The target is an inhibitor I9 domain-containing protein from Burkholderiales.

Target sequence, possibly a single domain: MTTLTLTFNGLPGEARRALGGLLRRYRSAYFVERSSNEFAVTADEATAAELARQPHWSTRPAPAPAR

Starting nanobody: QVQLVESGGGLVQPGGSLRLSCAASGSLDSDRGMGWYRQAPGKQRELVAHIASHGSTYYADSVKGRFTISRDNAKNTVYLQMNSLKPEDTAVYYCNEGWNSVLLSGPLPDDDTGSWGQGTQVTVSS

Structure prediction before any mutation:
Amino acid sequence: MTTLTLTFNGLPGEARRALGGLLRRYRSAYFVERSSNEFAVTADEATAAELARQPHWSTRPAPAPAR
Amino acid sequence: QVQLVESGGGLVQPGGSLRLSCAASGSLDSDRGMGWYRQAPGKQRELVAHIASHGSTYYADSVKGRFTISRDNAKNTVYLQMNSLKPEDTAVYYCNEGWNSVLLSGPLPDDDTGSWGQGTQVTVSS
């Protein structure tokens, strides 16, 4: 498992629909909302690679947990 | 559908402890998250603690350091250990199974929320 920061790059009105699609597709990934367009996502390496290719999302390695 | 049964609520003095249990029966997918929510009279239901299917946890700021969520996948049961209880913790506590997610904007839409228990009352009063 690895943790990524996932950021929505599309229109603000589309963020919730796009998130719902990811939740249904990647059921074993754990999505924690950090802000209106940013999520901490914990997933296996195969799922993380697929998330990195999503057309309306950007990914980067998550920072170390603050707590 | 998954059926959830909460237990462990009660009346306790401030500073006391309680342990809530939520047993799931029926067909629980191995990729479901489970969590505890609470609702006090006149307030909206709020997330208290959440645990992913693979064990990662999340806590509301108001309970960090005092509450611990855990799960026993062999028993399909999730627990909430509540320490250092305050009168502000008084609420009906609900167990939920659903998506592996925590959303700050509130609960998932009704058609995506999964299953909820009937709730167990926790009362913290001197």
């Amino acid at each position: 498992m690895t943790t990524l920061t996932l950021t929505f790059n599309g229109l603000p009105g589309e963020a919730r629909r796009a998130l719902g699609g990811l939740l249904r597709r990647y059921r074993s990934a754990y999505f924690v909302e950090r802000s209106s367009n940013e999520f901490a996502v914990t997933a296996d390496e195969a799922t993380a690679a697929e998330l990195a290719r999503q057309p309306h999302w950007s990914t980067r390695p998550a920072p170390a947990p603050a707590r | 559908q998954v059926q959830l049964v909460e237990s462990g609520g009660g009346l306790v003095q401030p500073g006391g402890s309680l342990r809530l249990s939520c047993a799931a029966s029926g067909s629980l997918d191995s990729d479901r998250g489970m969590g505890w929510y609470r609702q006090a009279p006149g307030k909206q239901r709020e997330l208290v603690a959440h645990i992913a299917s693979h064990g990662s946890t999340y806590y509301a700021d108001s309970v960090k350091g005092r509450f611990t969520i855990s799960r026993d996948n062999a028993k399909n049961t999730v627990y909430l250990q509540m320490n250092s209880l305050k009168p502000e913790d008084t609420a009906v506590y609900y167990c939920n199974e659903g998506w592996n997610s925590v959303l700050l904007s509130g609960p998932l839409p009704d058609d995506d929320t999964g299953s909820w228990g009937q709730g167990t009352q926790v009362t913290v009063s001197s």

Every structure and every change in binding described here is a computational prediction, with no measurement to confirm it.

## Round 1: S56L

Ser56, in the nanobody's CDR2, rests against target Tyr30. Replacing it with leucine is predicted to improve binding, and the variant becomes the running best. Leu56 keeps that contact and also reaches target Thr42, so the longer, nonpolar side chain probably buries more surface beside the aromatic ring.

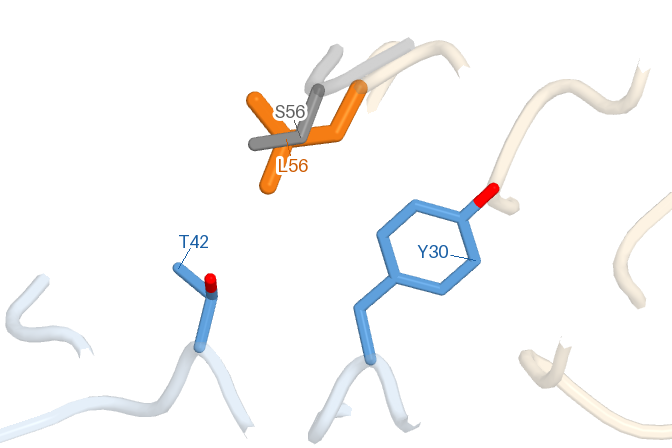
S56L beside target Tyr30 and Thr42, with the old side chain gray, the new one orange and target residues blue. Throughout, dashed lines are the polar contacts of just the one model drawn; only those that persist from model to model count as bonds in the text.

## Round 2: T57P+S101T

Binder Thr57 only grazes target Tyr30, while Ser101 in CDR3 lies against target Leu23 and Phe31. The pair comes out behind the running best in the prediction and is dropped. Thr101 retains both contacts and adds a hydrogen bond to the Phe31 backbone, and binder Leu103 meets target Glu33. These gains do not explain the loss. Proline may strain the CDR2 strand, but neither substitution is tested alone.

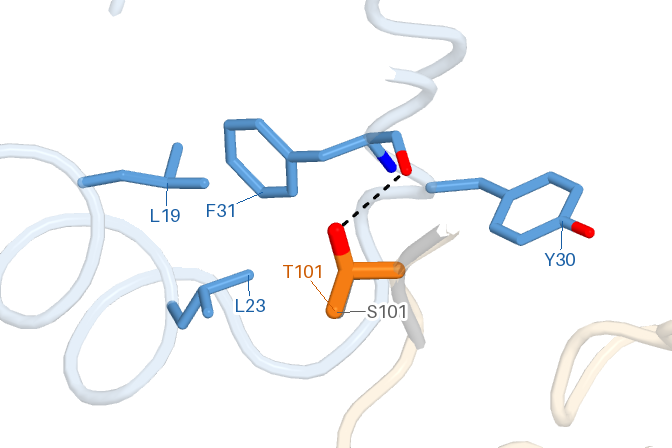
S101T among target Leu19, Leu23, Tyr30 and Phe31.

## Round 3: W99S+N100D

In CDR3, Trp99 covers target Leu23, Arg24 and Arg27. Its neighbor Asn100 touches target Tyr30, hydrogen-bonds to the Arg27 backbone and pairs backbone to backbone with Phe31. The calculation strongly disfavors the double substitution, which is discarded. No reliable bound arrangement emerges. Plausibly, serine cannot replace the broad indole surface, and aspartate lacks the amide that donates a hydrogen bond.

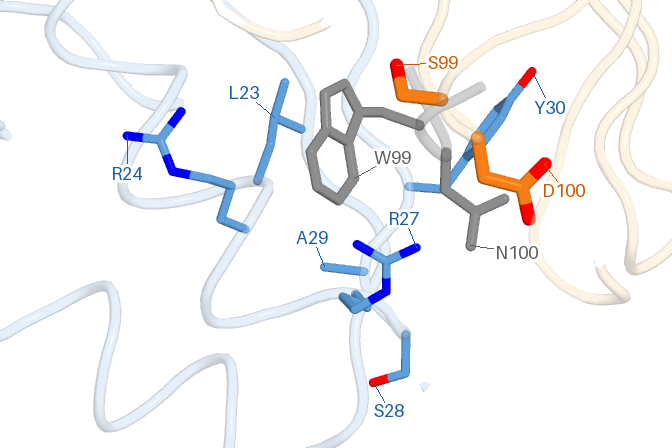
W99S+N100D with target Leu23, Arg24, Arg27, Ser28, Ala29 and Tyr30.

## Round 4: A52S+S101V

Ala52 in CDR2 touches target Tyr30, and binder Ser101 faces target Leu23 and Phe31. This combination outperforms the running best in silico, and both substitutions are carried forward. Each new residue keeps the same partners. Valine's nonpolar branches should suit the leucine and phenylalanine, although Ser52 may contribute too. Binder Leu103 again meets target Glu33, but it also does so in round 2, making that contact a poor explanation.

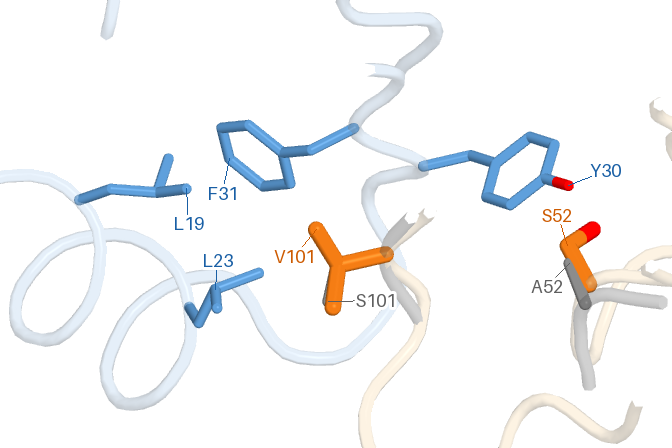
A52S+S101V with target Leu19, Leu23, Tyr30 and Phe31.

## Round 5: Y59E+L108E

Tyr59 in CDR2 has no lasting contact with the target, whereas Leu108 in CDR3 leans on target Arg16. Predicted binding is about the same with two glutamates, so the running best stands. Despite its complementary charge, Glu108 only brushes Arg16. Binder His50 gains a backbone hydrogen bond with target Tyr30. Target Arg27 loses both its salt bridge to binder Asp29 and its proximity to the like-charged binder Arg32, changes that may offset one another.

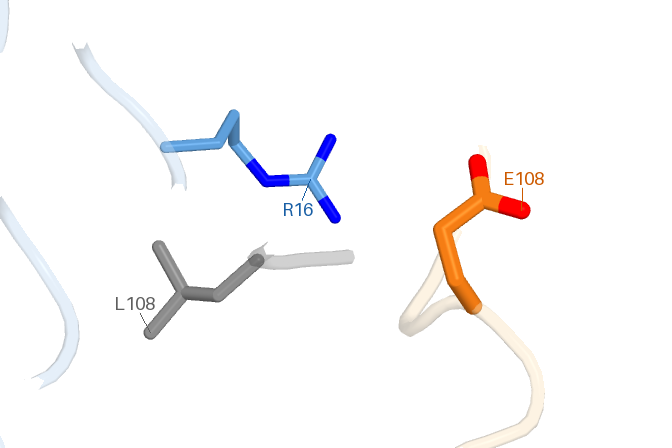
L108E near target Arg16, with the old binder laid onto the new pose.

## Round 6: V102K+S105W

Val102 in CDR3 sits against target Tyr30 and Val32, and its backbone pairs with those of Phe31 and Glu33. Binder Ser105 hydrogen-bonds to target Arg16. Together the substitutions are predicted to weaken binding sharply, and neither is kept. The complex cannot be modelled with confidence. A charged lysine on a nonpolar patch could disrupt the strand pairing, though tryptophan's bulk may also matter.

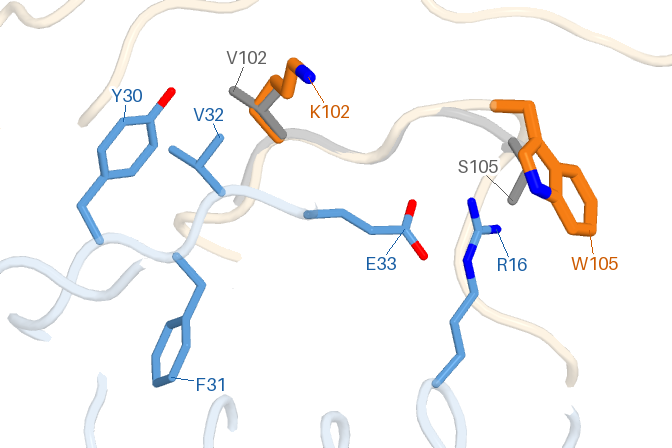
V102K+S105W with target Arg16, Tyr30, Phe31, Val32 and Glu33.

## Round 7: S105Y

Binder Ser105, the hydrogen-bond partner of target Arg16, now changes alone. The calculation finds little difference, and serine stays. Tyr105 still engages Arg16, through a backbone hydrogen bond. That an aromatic ring is tolerated here points toward Lys102 as the larger problem in round 6, without proving it.

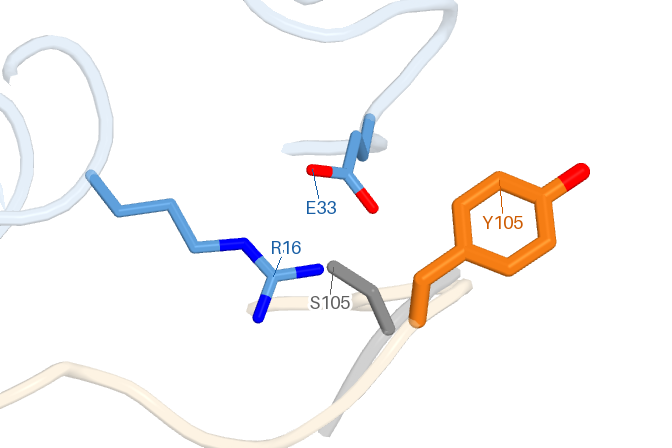
S105Y beside target Arg16 and Glu33.

## Round 8: S52D

Binder Ser52 lies against target Tyr30. Aspartate in its place underperforms in silico and is not adopted. The contact itself persists, so the likely cost is chemical: a carboxylate beside the ring gives up some water with no positive partner in return.

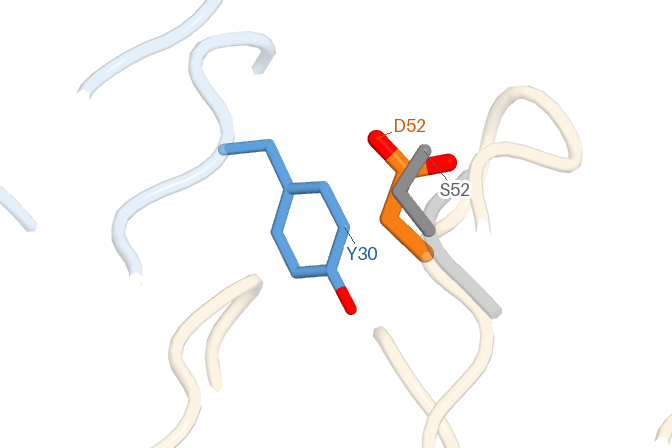
S52D next to target Tyr30.

## Round 9: L104R

Leu104 in CDR3 touches target Glu33 and shares a backbone hydrogen bond with it. Arginine comes out level in the prediction, leaving the running best unchanged. Arg104 keeps both interactions, adds a salt bridge to Glu33 and reaches target Arg34 and Ser35. The cost of desolvating and immobilizing a long, charged side chain may cancel these additions.

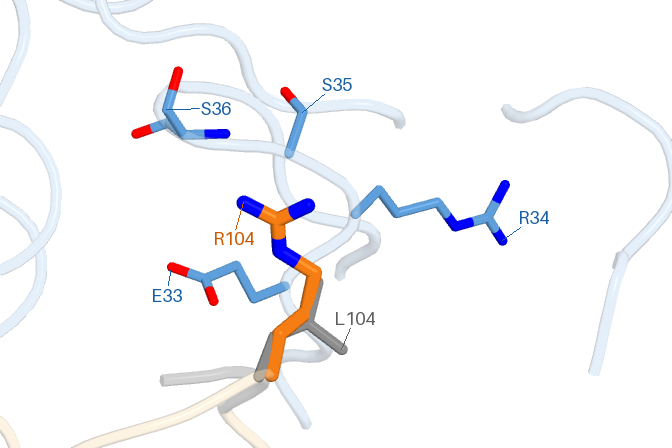
L104R with target Glu33, Arg34, Ser35 and Ser36.

## Round 10: I51L+S52T

In CDR2, Ile51 makes only glancing contact with target Tyr30, while Ser52 sits directly against it. The variant falls far behind in the prediction and is set aside. Thr52 still touches the ring, but Leu51 has no stable contact, binder His50 loses its hydrogen bond to Tyr30, and binder Leu56 no longer rests on it. Either altered shape could displace the group of residues surrounding this tyrosine.

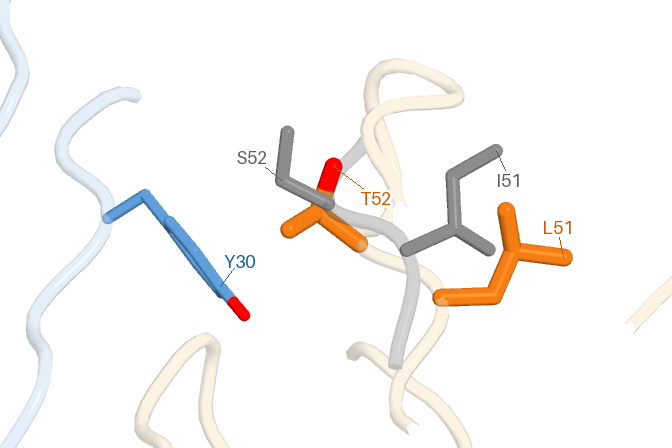
I51L+S52T beside target Tyr30.

## Round 11: H54F+S105P

His54 in CDR2 touches target Met1 and Ser28 and hydrogen-bonds to the latter's backbone, while binder Ser105 bonds to target Arg16. The pair is essentially neutral in silico and is not retained. Phe54 trades the hydrogen bond for added contact with target Ala29 and Tyr30. Pro105 disengages, but binder Leu104 gains a backbone hydrogen bond with Arg16. As in round 5, target Arg27 parts from binder Asp29 and Arg32. Gains and losses appear to balance.

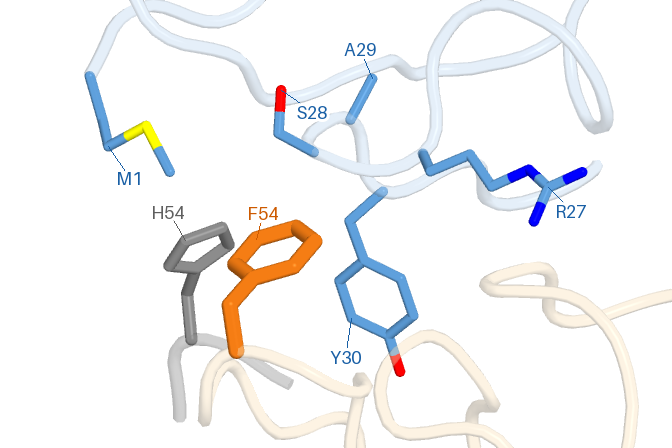
H54F among target Met1, Arg27, Ser28, Ala29 and Tyr30.

## Round 12: G114D

Gly114, late in CDR3, makes no persistent contact with the target. Aspartate here is predicted to strengthen binding and joins the running best. Asp114 also stays off the target, yet contacts shift elsewhere in the loop. Binder Ser105 gains backbone and side-chain hydrogen bonds with target Glu33, and binder Pro109 meets target Arg17, while binder Leu103 and Leu104 stop packing against Glu33. The effect is probably indirect, perhaps because replacing a flexible glycine restricts the loop's shape.

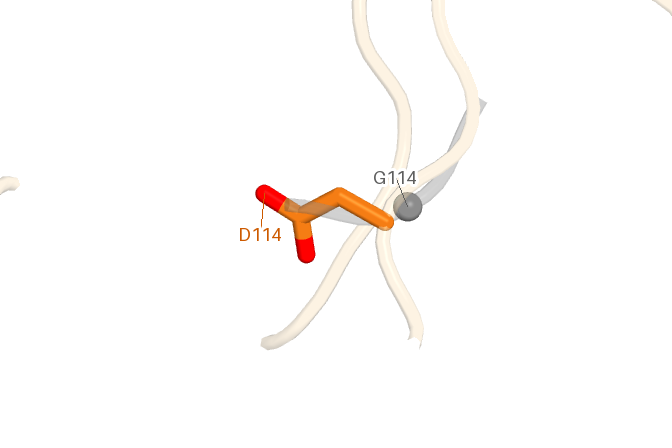
G114D, with no target residue near enough to be drawn.

## Round 13: S52R+N100Y

Binder Ser52 and Asn100 both touch target Tyr30, and Asn100 also bonds to the target backbone at Arg27 and Phe31. These substitutions are predicted to impair binding severely and are rejected. No dependable pose is available to inspect. Two much larger side chains may crowd Tyr30, and tyrosine is unlikely to reproduce asparagine's short-range hydrogen bond.

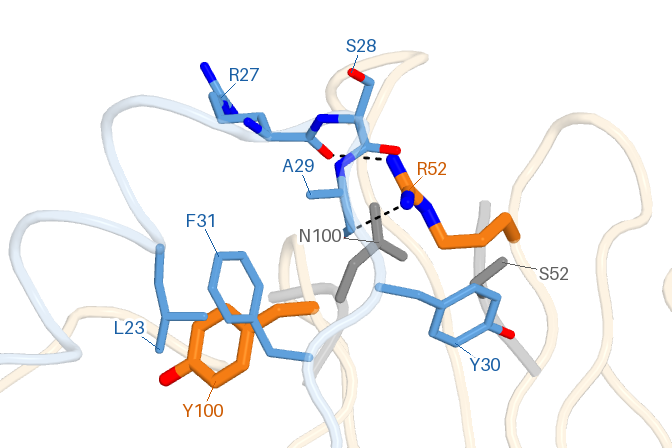
S52R+N100Y with target Leu23, Arg27, Ser28, Ala29, Tyr30 and Phe31.

## Round 14: H50E+D111Y

His50 in CDR2 lies against target Tyr30 and hydrogen-bonds to it, and Asp111 in CDR3 forms a salt bridge with target Arg24. The variant is heavily disfavored by the calculation, so both residues stay. Its placement on the target is uncertain. Removing a charge partner of Arg24 and putting an acid beside Tyr30, as in round 8, are both plausible causes.

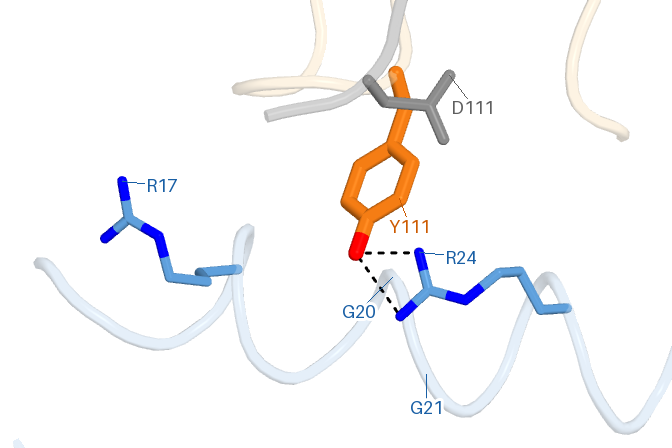
D111Y near target Arg17, Gly20, Gly21 and Arg24.

## Round 15: R32K

Arg32 in CDR1 has no regular target contact in the running best. Lysine preserves its charge but comes out behind in the prediction and is dropped. Lys32 likewise stays clear of the target. Binder Leu103 and Leu104 settle back against target Glu33, binder Ser105 loses its hydrogen bonds to that residue, and binder Pro107 loses its backbone bond to target Arg16. This partly reverses round 12 and suggests that Arg32 helps position CDR3.

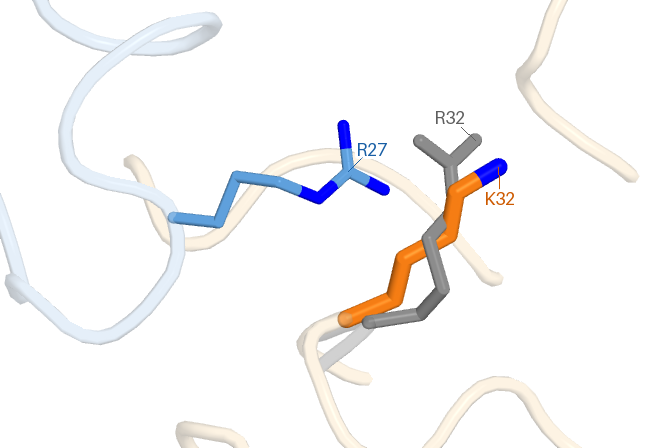
R32K with target Arg27.

## Round 16: T113S

Thr113 in CDR3 has no sustained contact with the target. Serine leaves predicted binding about where it was, and threonine is retained. Ser113 finds no partner either, so the missing methyl group seems to matter little.

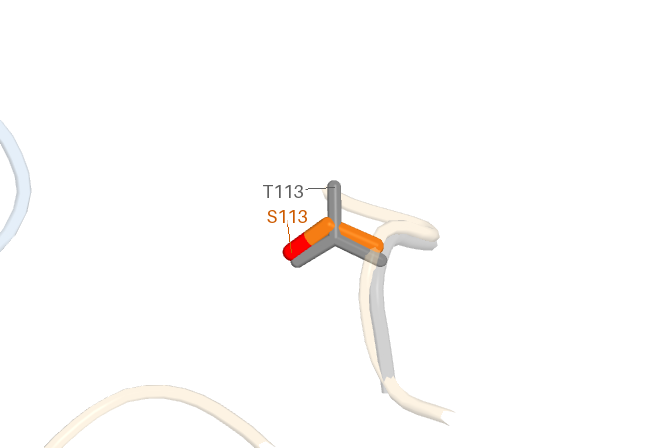
T113S, with no target residue close enough to show.

## What the predictions favor

The best design overall carries A52S+S56L+S101V+G114D. It far outperforms the starting nanobody in silico, and its interface is modelled with confidence.

Final sequence: QVQLVESGGGLVQPGGSLRLSCAASGSLDSDRGMGWYRQAPGKQRELVAHISSHGLTYYADSVKGRFTISRDNAKNTVYLQMNSLKPEDTAVYYCNEGWNVVLLSGPLPDDDTDSWGQGTQVTVSS

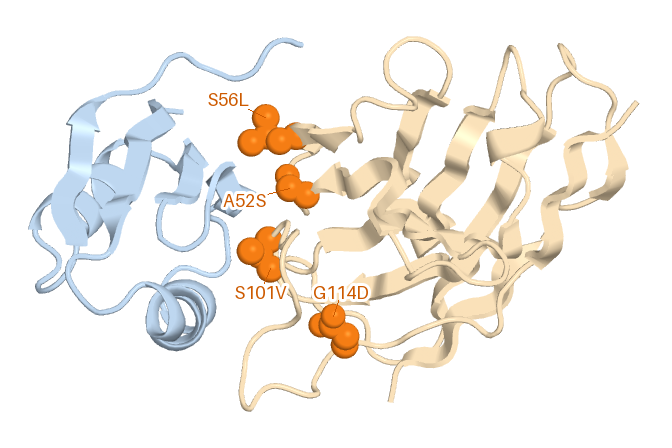
The final complex, with the target pale blue, the binder pale orange and side chains that differ from the start as orange spheres.

The predictions favor a binder that surrounds target Tyr30 and pairs with the strand running on to Glu33. In CDR2, that means a hydrogen-bonding His50, a small uncharged residue at 52 and a nonpolar Leu56. In CDR3, it means a broad aromatic Trp99, the amide of Asn100 and compact nonpolar residues at 101 and 102, although the evidence for these comes from paired substitutions.

Around this core, binder acids meet target arginines: Asp29 and Asp31 with Arg27, Asp110 with Arg17, and Asp111 with Arg24. Binder Arg32 and Asp114 are favored without steady target contact, possibly because they shape CDR3. Binder positions 54, 59, 104, 105, 108 and 113 accept some changes with no predicted gain. The calculations argue against charge or extra bulk at binder position 52, and against combinations that put charge at 50, 100 or 102 or give up Trp99 or Asp111.